Researcher: The target is the DUF2795 domain-containing protein from Burkholderiaceae: MTASDIPGESIDLQIADLLSEVKFPTNKDALVDAAREAGASNEVLAMLDSMPEQDYVDIESVTRLIGGNYGPGLGI
The starting binder is an antibody Fv, heavy chain (HC) then light chain (LC), each numbered sequentially: VH: QVQLQESGPGLVAPSQSLSITCTVSGFKLTRFNINWVRQPPGKGLEWLGMILKDGDTSYNSALKSRLSISKDNSKSQVFLKMNSLHTDDTARYYCARELLKILTYWGQGTTLTVSS VL: DIVLTQSPASLSASVGETVTITCRASGNIGDNLAWYQQKQGKSPQLLVYSVYKFLDGVPSRFSGSGSGTQYSLKINSLQPEDFGSYYCQHYENNRFTFGGGTKLEIK

This is the structural model for those sequences.
């Protein structure tokens, strides 16, 4: 079937894909650098750079801050 | 573009062994875990096992004695082997790429029929 | 290990109806639950992850809910393309578990 039958990745999944080679724990600057090396857009780089300065212990700690595409039942 | 494609023998006799190959493109096997899932005709999904990006494996405990998953990173291929086949192993076999503990990309699957 | 029990196993509904599919976990799984859609003759496709998150392009008529051990996928105003099978999934300790599935058929 065509690609139009497959939902696209949300921004948090795209970021997780870009950061697939990152070793955790790490920090924000290392995440931004890794995303840049992986070819991230300026929009993605800005999202990562806006995150708090803290240690990130796993990829989920990053994607939780970025958020995802929430359904209508959540009221975000 | 991320793609996974399974290829296998189609029809196999009972007591023989299964070998299915998952060929991937658009990503490196050193970056992502690959999972195997099967689906008997008219039934649900059953997870078989995975090979992690570092090469470690994890298997469905009920099938572990008969399963082996390996890969060749340079050829972008993942291999599923299953020994001692019986007719209950008739199913469509899928490989899928894992991200964030979920299976985001799936192959089209390949059908295995175990019959005399 | 966690067991996922889906209900109903099979459901007939008309276009335009609203349906709810449930997934019950044998223990607390938090937000570690995903939903997959499988149309007849096709591979499964991820629809919902982390209970509430959707892939881009998933119609707004889908909503996910639940916590602890009880989880639901609700489809408002069913469309013809929504018919097929739905599976919940949990991950723990390098193992994936699928529910038994719910087949949604056109009435």
Poses and outcomes alike are computed, not measured, so experiments could show something different.

Researcher: The first swap is HC Arg31His, in CDR-H1. Arg31 lies against target Ser20 and Glu21 and forms a salt bridge with Glu21. Is it predicted to reduce binding?

Modeller: No, predicted binding improves, and this candidate becomes the baseline. His31 still rests on Ser20 and Glu21, but the salt bridge is gone, and so is LC Gln45's contact with target Ile6. The contacts don't explain the gain.

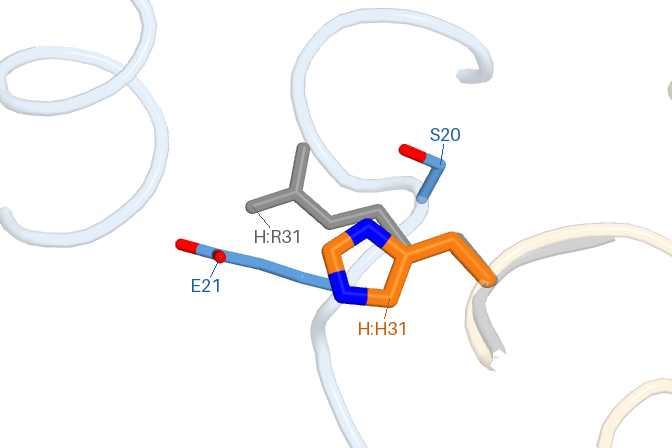
HC Arg31His beside target Ser20 and Glu21, with the old side chain in gray, the new one in orange and the target in blue, the old binder being laid onto the new pose. Each close-up shows one of several predicted models, with close polar atoms joined by dashes; the text goes by what most predictions agree on, which may be fewer bonds.

Researcher: Next is LC Leu55Ser, in CDR-L2. In the baseline, Leu55 packs against target Leu13. Would this candidate plausibly outcompete the baseline?

Modeller: Plausibly not; it is predicted to lose, so the baseline stays. The model gives no reliable placement for Ser55. A likely reason is that a small polar side chain is a poor partner for greasy Leu13.

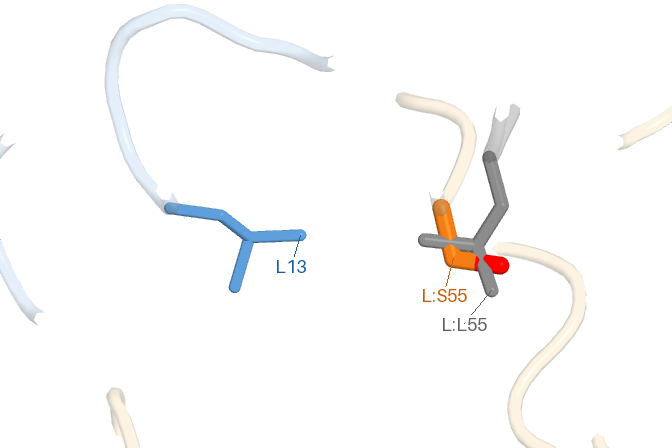
LC Leu55Ser beside target Leu13.

Researcher: HC Leu99Asp is in CDR-H3, where Leu99 packs on target Leu13, Ala16 and Asp17. Is this swap likely to hurt the interaction?

Modeller: Yes, the predicted loss is large, and the baseline stays. Asp99 has no trustworthy pose. It probably suffers from bringing a negative charge towards Asp17, which is also negative.

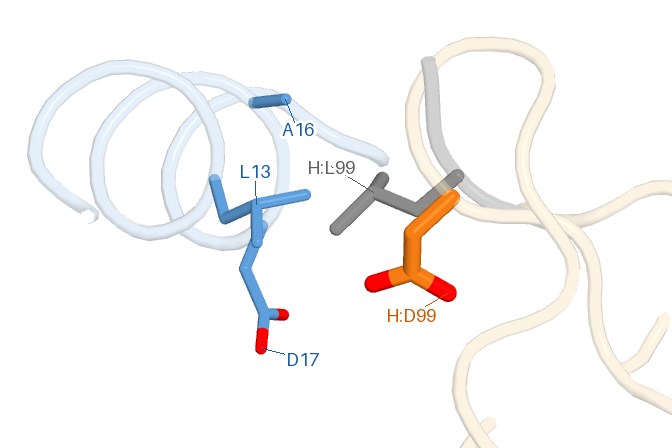
HC Leu99Asp, laid onto the earlier design's pose, beside target Leu13, Ala16 and Asp17.

Researcher: Now four swaps together: HC Leu100Ile/Thr104Gln with LC Leu55Gly/Asp56Phe. In CDR-H3, Leu100 packs on target Asp12, Leu13, Ala16, Ile59 and Thr63, while Thr104 grazes Leu13. In CDR-L2, Leu55 packs on Leu13 and Asp56 makes slight contact with Glu9 and Ser10. I'm curious whether the target is expected to be bound more firmly than by the baseline.

Modeller: Less firmly, by the prediction, so the baseline stays. None of the four new residues is placed with confidence. Losing the Leu55 side chain may contribute, but the swaps can't be separated here.

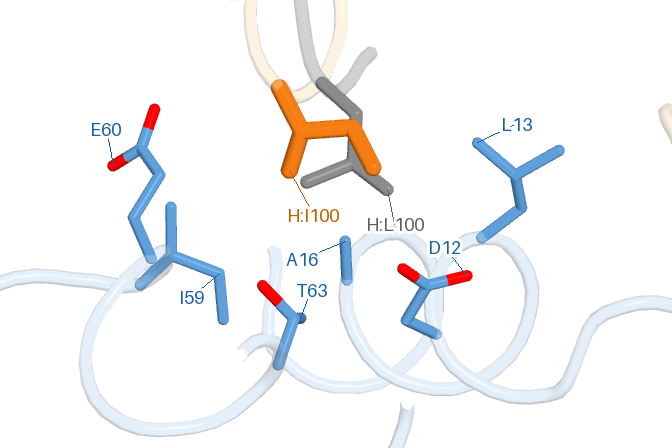
HC Leu100Ile beside target Asp12, Leu13, Ala16, Ile59, Glu60 and Thr63.

Researcher: Another four: HC Phe32Tyr/Leu99Asn with LC Phe54Tyr/Asp56Thr. Phe32, in CDR-H1, packs on target Ser20, and Leu99 on Leu13, Ala16 and Asp17. In CDR-L2, Phe54 has only a glancing contact with Ser10, and Asp56 with Glu9 and Ser10. Does the set weaken or strengthen predicted binding?

Modeller: It strengthens it, and this candidate becomes the baseline. Tyr32 keeps Ser20 and adds a hydrogen bond to Asp17. Asn99 bonds to Asp17 and to the backbone of Leu13. Tyr54 pairs backbone to backbone with Asn69 and packs on Tyr70, Gly71 and Pro72. Thr56 pairs similarly with Gly8, and its side chain bonds to Asn69 and to Glu9's backbone. The added polar groups probably suit this mixed surface, though no single swap can take the credit.

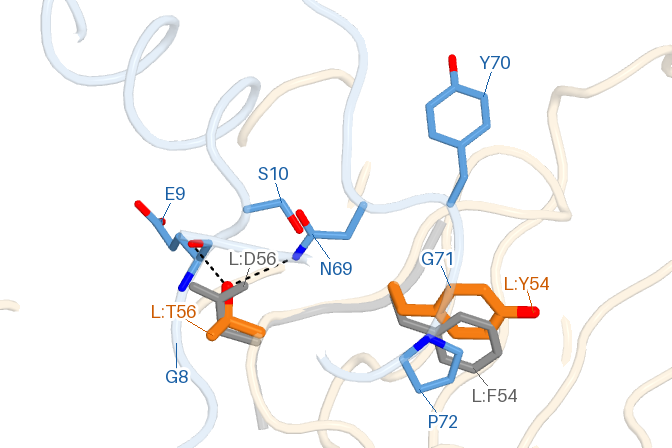
LC Phe54Tyr and Asp56Thr, with the old binder laid onto the new pose, beside target Gly8, Glu9, Ser10, Asn69, Tyr70, Gly71 and Pro72.

Researcher: HC Leu100Gly tests CDR-H3 alone. Leu100 still packs on target Asp12, Leu13, Ala16, Ile59 and Thr63. Does the swap leave predicted binding intact?

Modeller: No, it is predicted to impair binding badly, and the baseline stays. Gly100 isn't confidently placed. The likely cause is the loss of the whole hydrophobic side chain.

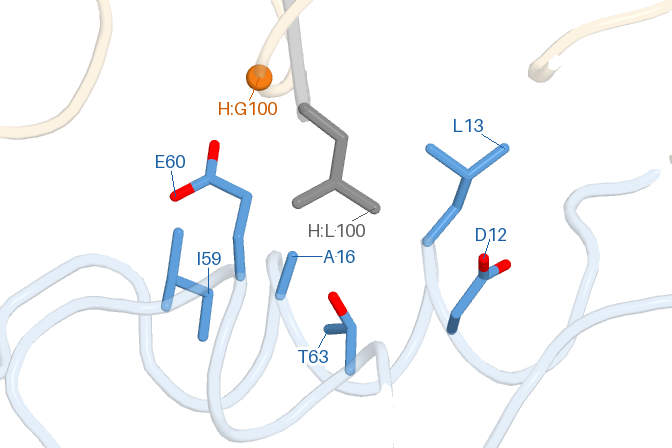
HC Leu100Gly, laid onto the earlier design's pose, beside target Asp12, Leu13, Ala16, Ile59, Glu60 and Thr63.

Researcher: Next, HC His31Asn/Tyr105Phe. His31 packs on target Ser20 and Glu21; Tyr105, in CDR-H3, just reaches Glu9. Is this pair predicted to reduce binding?

Modeller: No, it is predicted to increase it, and the pair joins the baseline. Asn31 and Phe105 keep the same neighbours as before. What is new is a salt bridge from HC Lys28 to Glu21, a sensible pairing of opposite charges that may help.

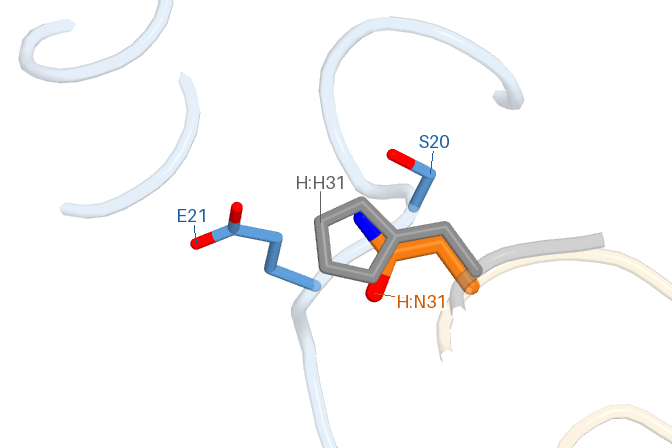
HC His31Asn beside target Ser20 and Glu21.

Researcher: In CDR-L2, LC Lys53Arg/Tyr54Asp. Lys53 has a salt bridge with target Asp12 and packs on Tyr70. Tyr54 makes backbone hydrogen bonds to Asn69 and packs on Tyr70, Gly71 and Pro72. Would this candidate be expected to beat the baseline?

Modeller: No, it plausibly loses, and the baseline stays. Arg53 keeps the Asp12 salt bridge and moves its packing to Gly67, but Asp54 has only a faint contact with Ser10, and the whole pose shifts. Losing the aromatic ring at 54 is a plausible reason, though the swaps came together.

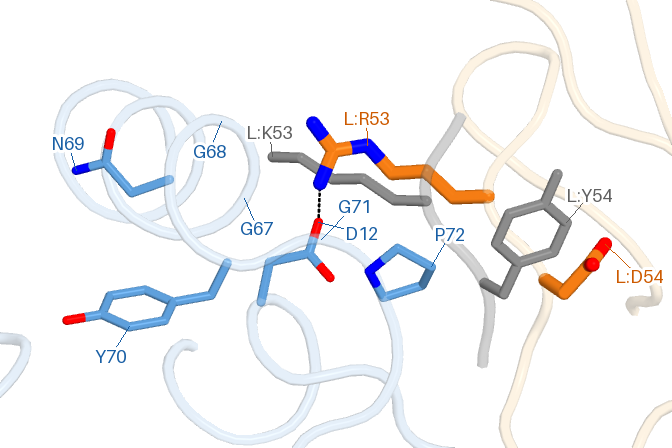
LC Lys53Arg and Tyr54Asp beside target Asp12, Gly67, Gly68, Asn69, Tyr70, Gly71 and Pro72.

Researcher: Then HC Asn31Arg/Tyr32Phe/Asn99Leu with LC Tyr54Phe. Asn31 packs on target Ser20 and Glu21. Tyr32 touches Ser20 and bonds to Asp17, Asn99 bonds to Asp17 and Leu13's backbone, and Tyr54 has its contacts from Asn69 to Pro72. Is this likely to hurt the interaction?

Modeller: Yes, severely, by the prediction; the baseline stays. Arg31 forms its own salt bridge with Glu21, but Lys28's is lost. Phe32 packs on Asp17 and Ser20, Leu99 on Leu13, Ala16 and Asp17, and Phe54 keeps only its Asn69 pairing and Gly71. The hydrogen bonds to Asp17 disappear, which may matter, but the four swaps can't be told apart.

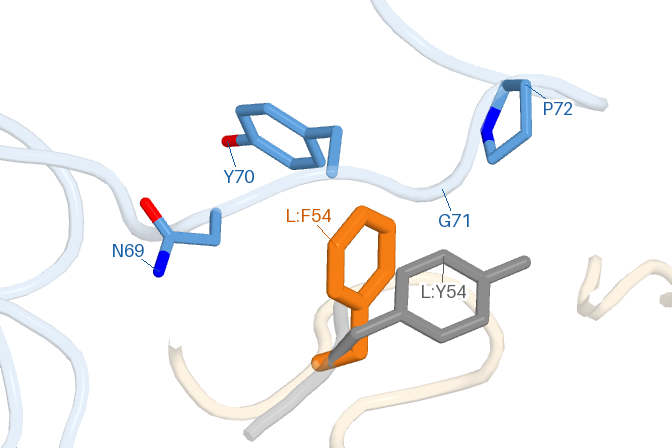
LC Tyr54Phe beside target Asn69, Tyr70, Gly71 and Pro72.

Researcher: HC Asn31His/LC Thr56Pro comes next. Asn31 packs on target Ser20 and Glu21; Thr56 pairs with Gly8 and bonds to Asn69 and Glu9's backbone. I'm curious whether this is predicted to hold the target more firmly than the baseline.

Modeller: Less firmly, so the baseline stays. His31 keeps both neighbours, while Pro56 only packs on Gly8 and Glu9. Lys28's salt bridge goes too, though HC Lys53 gains a bond to Ser20's backbone. Proline cannot replace threonine's hydroxyl, a possible factor in the pair's loss.

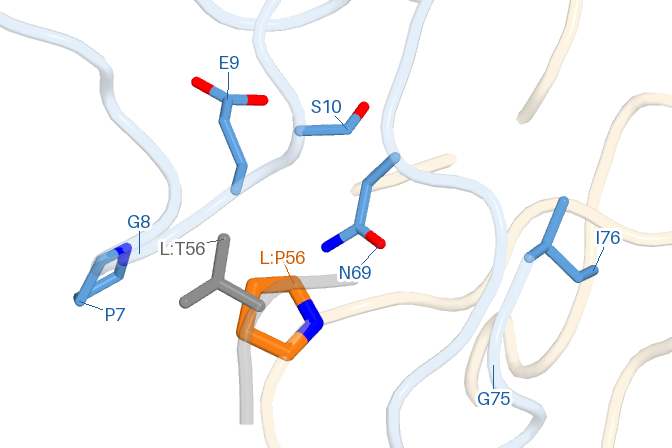
LC Thr56Pro beside target Pro7, Gly8, Glu9, Ser10, Asn69, Gly75 and Ile76.

Researcher: Now HC Lys101Leu/LC Thr56Ser. Lys101, in CDR-H3, packs on target Glu60 and forms a salt bridge with it; Thr56 has the bonds just described. Is predicted binding weakened or strengthened?

Modeller: Weakened, and by a wide margin; the baseline stays. Neither new residue has a dependable pose. Leucine can't pair with the charge on Glu60, which may be part of it.

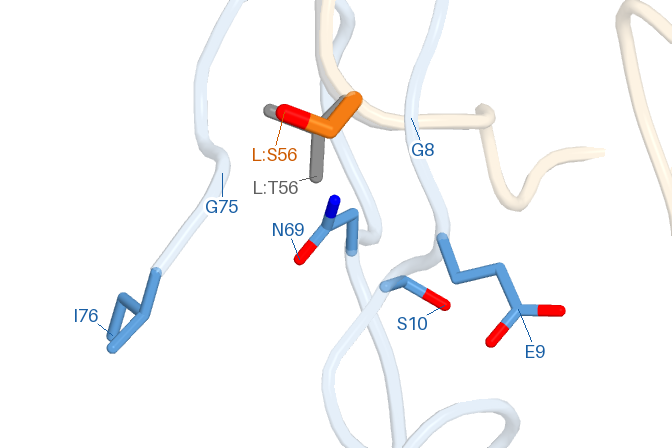
LC Thr56Ser, laid onto the earlier design's pose, beside target Gly8, Glu9, Ser10, Asn69, Gly75 and Ile76.

Researcher: HC Tyr32Ser/Leu100Tyr changes two loops. Tyr32 bonds to target Asp17 and packs on Ser20; Leu100 packs on Asp12, Leu13, Ala16, Ile59 and Thr63. Is binding expected to stay intact?

Modeller: No, it is predicted to be greatly impaired, and the baseline stays. The model is unsure where either residue goes. Tyrosine may be too bulky for leucine's place, but the serine swap could also be responsible.

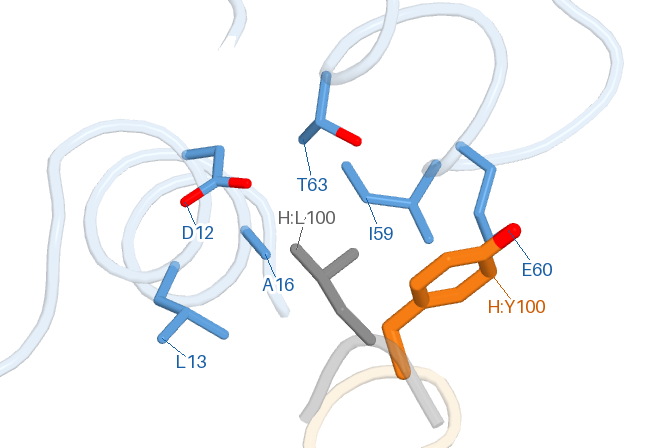
HC Leu100Tyr, laid onto the earlier design's pose, beside target Asp12, Leu13, Ala16, Ile59, Glu60 and Thr63.

Researcher: HC Asn31Gly/LC Thr56Pro starts from the same contacts: Asn31 on target Ser20 and Glu21, Thr56 bonded around Gly8, Glu9 and Asn69. Does this pair reduce predicted binding?

Modeller: No, predicted binding holds about level, and the baseline is kept. Gly31 makes a backbone hydrogen bond to Glu21, and HC Thr30 and Lys53 gain bonds to Glu21 and Ser20's backbone. Pro56 again only packs on Gly8 and Glu9, and Lys28's salt bridge is lost. The new bonds may offset the losses.

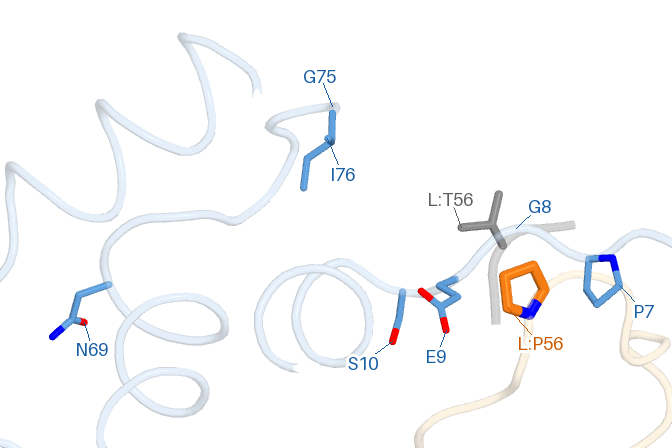
LC Thr56Pro beside target Pro7, Gly8, Glu9, Ser10, Asn69, Gly75 and Ile76.

Researcher: Four more: HC Arg97Tyr/Ile102Val with LC Tyr54Met/Thr56His. In CDR-H3, Arg97 has salt bridges with target Glu9 and Asp17, and Ile102 packs on Leu13. Tyr54 and Thr56 hold their usual places along Asn69 to Pro72 and Gly8 to Glu9. Would this candidate plausibly win against the baseline?

Modeller: No, it is predicted to lose heavily, and the baseline stays. No new residue has a clear position. Removing Arg97's positive charge near two acids is a plausible contributor, but not an isolated one.

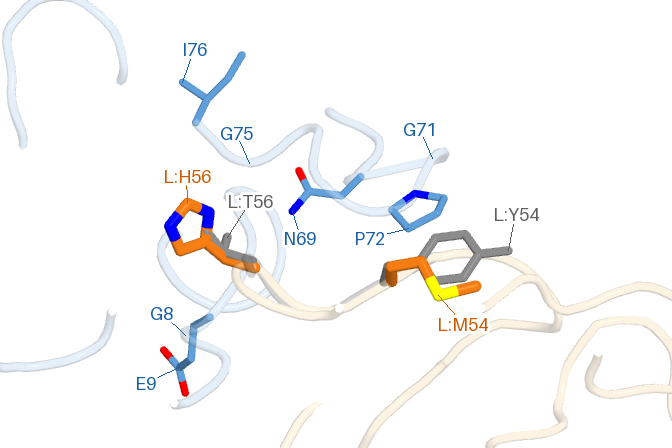
LC Tyr54Met and Thr56His, laid onto the earlier design's pose, beside target Gly8, Glu9, Asn69, Gly71, Pro72, Gly75 and Ile76.

Researcher: HC Ile102Leu/LC Asn32Ser is next. Ile102 packs on target Leu13; Asn32, in CDR-L1, has no steady target contact. Is the pair likely to hurt the interaction?

Modeller: No, it should help, by the prediction, and this candidate becomes the baseline. Leu102 touches Leu13 only lightly, and Ser32 still has no steady contact. HC Asn99 gains a hydrogen bond to Glu9, while Lys101 stops packing on Glu60. The direct contacts don't account for the gain.

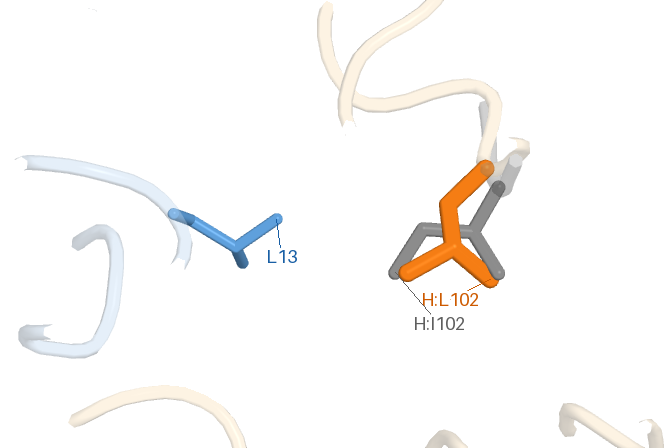
HC Ile102Leu beside target Leu13.

Researcher: HC Tyr32Phe now stands alone. Tyr32 bonds to target Asp17 and packs on Ser20. I'm curious whether Phe32 is predicted to leave the target more firmly bound.

Modeller: Less firmly; the baseline stays. Phe32 packs on Asp17 and Ser20 but cannot make the hydrogen bond, and Asn99 loses its bonds to Glu9 and Asp17. The missing hydroxyl is the likely root, since it is the only change.

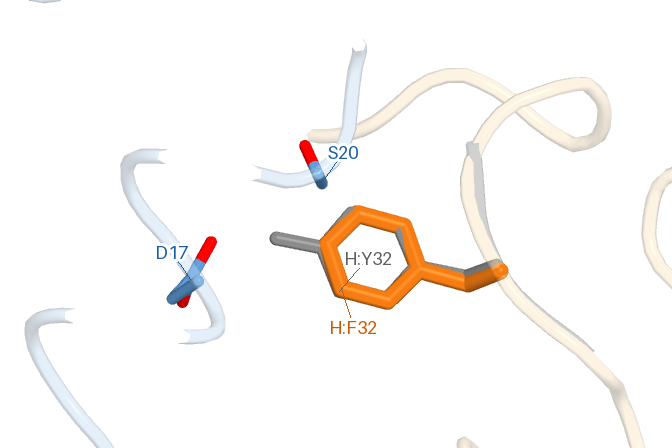
HC Tyr32Phe beside target Asp17 and Ser20.

Researcher: LC Lys53Asn/Tyr54Phe returns to CDR-L2. Lys53 has its salt bridge with target Asp12 and packs on Tyr70; Tyr54 bonds to Asn69 and packs from there to Pro72. Is predicted binding weakened or strengthened?

Modeller: Weakened, so the baseline stays. Asn53 packs on Pro72 instead, Phe54 has only marginal contact with Ser10 and Pro72, and the pose shifts. Neutral asparagine can't keep the Asp12 salt bridge, a plausible part of the loss.

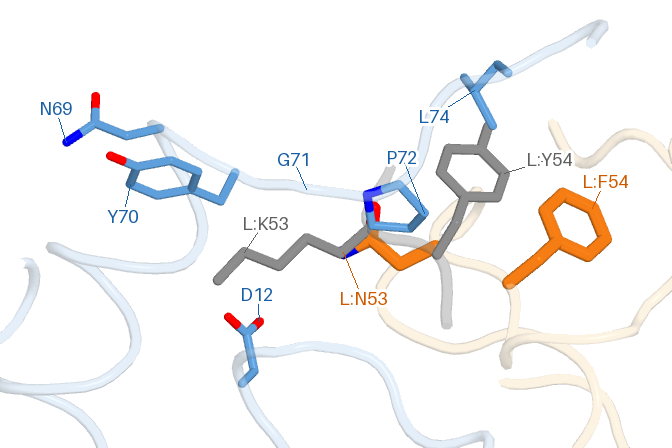
LC Lys53Asn and Tyr54Phe beside target Asp12, Asn69, Tyr70, Gly71, Pro72 and Leu74.

Researcher: Then HC Asn99Leu/LC Thr56Ser. Asn99 bonds to target Glu9, Asp17 and Leu13's backbone; Thr56 bonds to Gly8, Glu9's backbone and Asn69. Does predicted binding stay intact?

Modeller: No, it is predicted to be impaired, and the baseline stays. Ser56 keeps all of Thr56's listed contacts. Leu99 packs on Leu13, Ala16 and Asp17 but loses the hydrogen bonds, so position 99 is the likelier source, though the pair isn't separated.

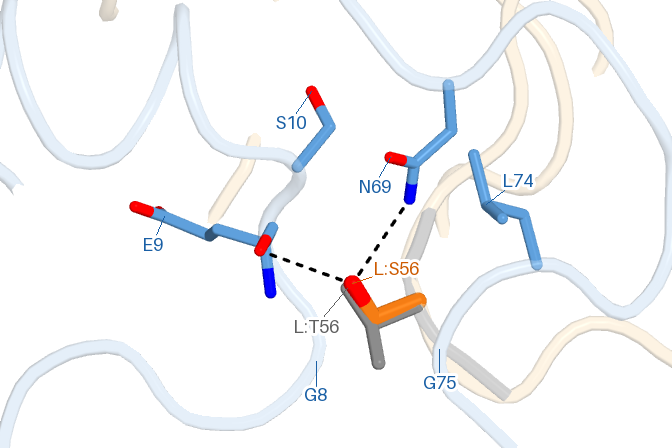
LC Thr56Ser beside target Gly8, Glu9, Ser10, Asn69, Leu74 and Gly75.

Researcher: Which candidate is best overall?

Modeller: The one that brought in HC Ile102Leu/LC Asn32Ser. It is predicted to bind far better than the start, with moderate confidence in its interface. Final HC and LC: VH: QVQLQESGPGLVAPSQSLSITCTVSGFKLTNYNINWVRQPPGKGLEWLGMILKDGDTSYNSALKSRLSISKDNSKSQVFLKMNSLHTDDTARYYCARENLKLLTFWGQGTTLTVSS VL: DIVLTQSPASLSASVGETVTITCRASGNIGDSLAWYQQKQGKSPQLLVYSVYKYLTGVPSRFSGSGSGTQYSLKINSLQPEDFGSYYCQHYENNRFTFGGGTKLEIK

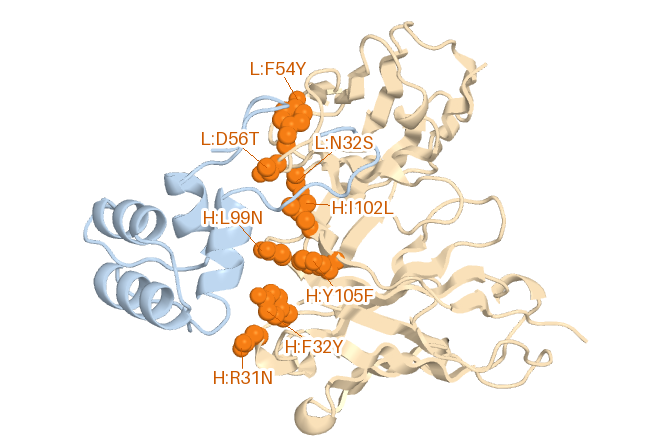
The whole final complex, with the target in pale blue, the binder in pale orange and the side chains that differ from the start as orange spheres.

Researcher: What does this target want from a binder?

Modeller: The predictions favor a greasy anchor ringed by polar and positive groups. HC Leu100 is the anchor, set among target Leu13, Ala16 and Ile59: glycine alone is very costly there, and the sets with isoleucine or tyrosine also fall. LC Leu55 should stay hydrophobic, since serine alone loses.

Around that, HC Tyr32 needs its hydroxyl near Asp17, as Phe32 alone shows. HC 99 seems to favor asparagine over leucine, though only in combinations; aspartate there is clearly poor. HC Lys28, Arg97 and Lys101 and LC Lys53 face acidic residues, so positive charge makes sense, though none was tested alone.

LC Tyr54 looks worth keeping, as every set that replaces it falls. LC 56 is more forgiving: serine can keep threonine's contacts, and proline holds level in one pairing but not another. HC 31 doesn't need arginine; histidine alone improves on it, and asparagine arrives with a further gain.

What to avoid is added negative charge near Asp17, a hollowed-out HC 100, and trading hydrogen bonds at HC 32 for grease.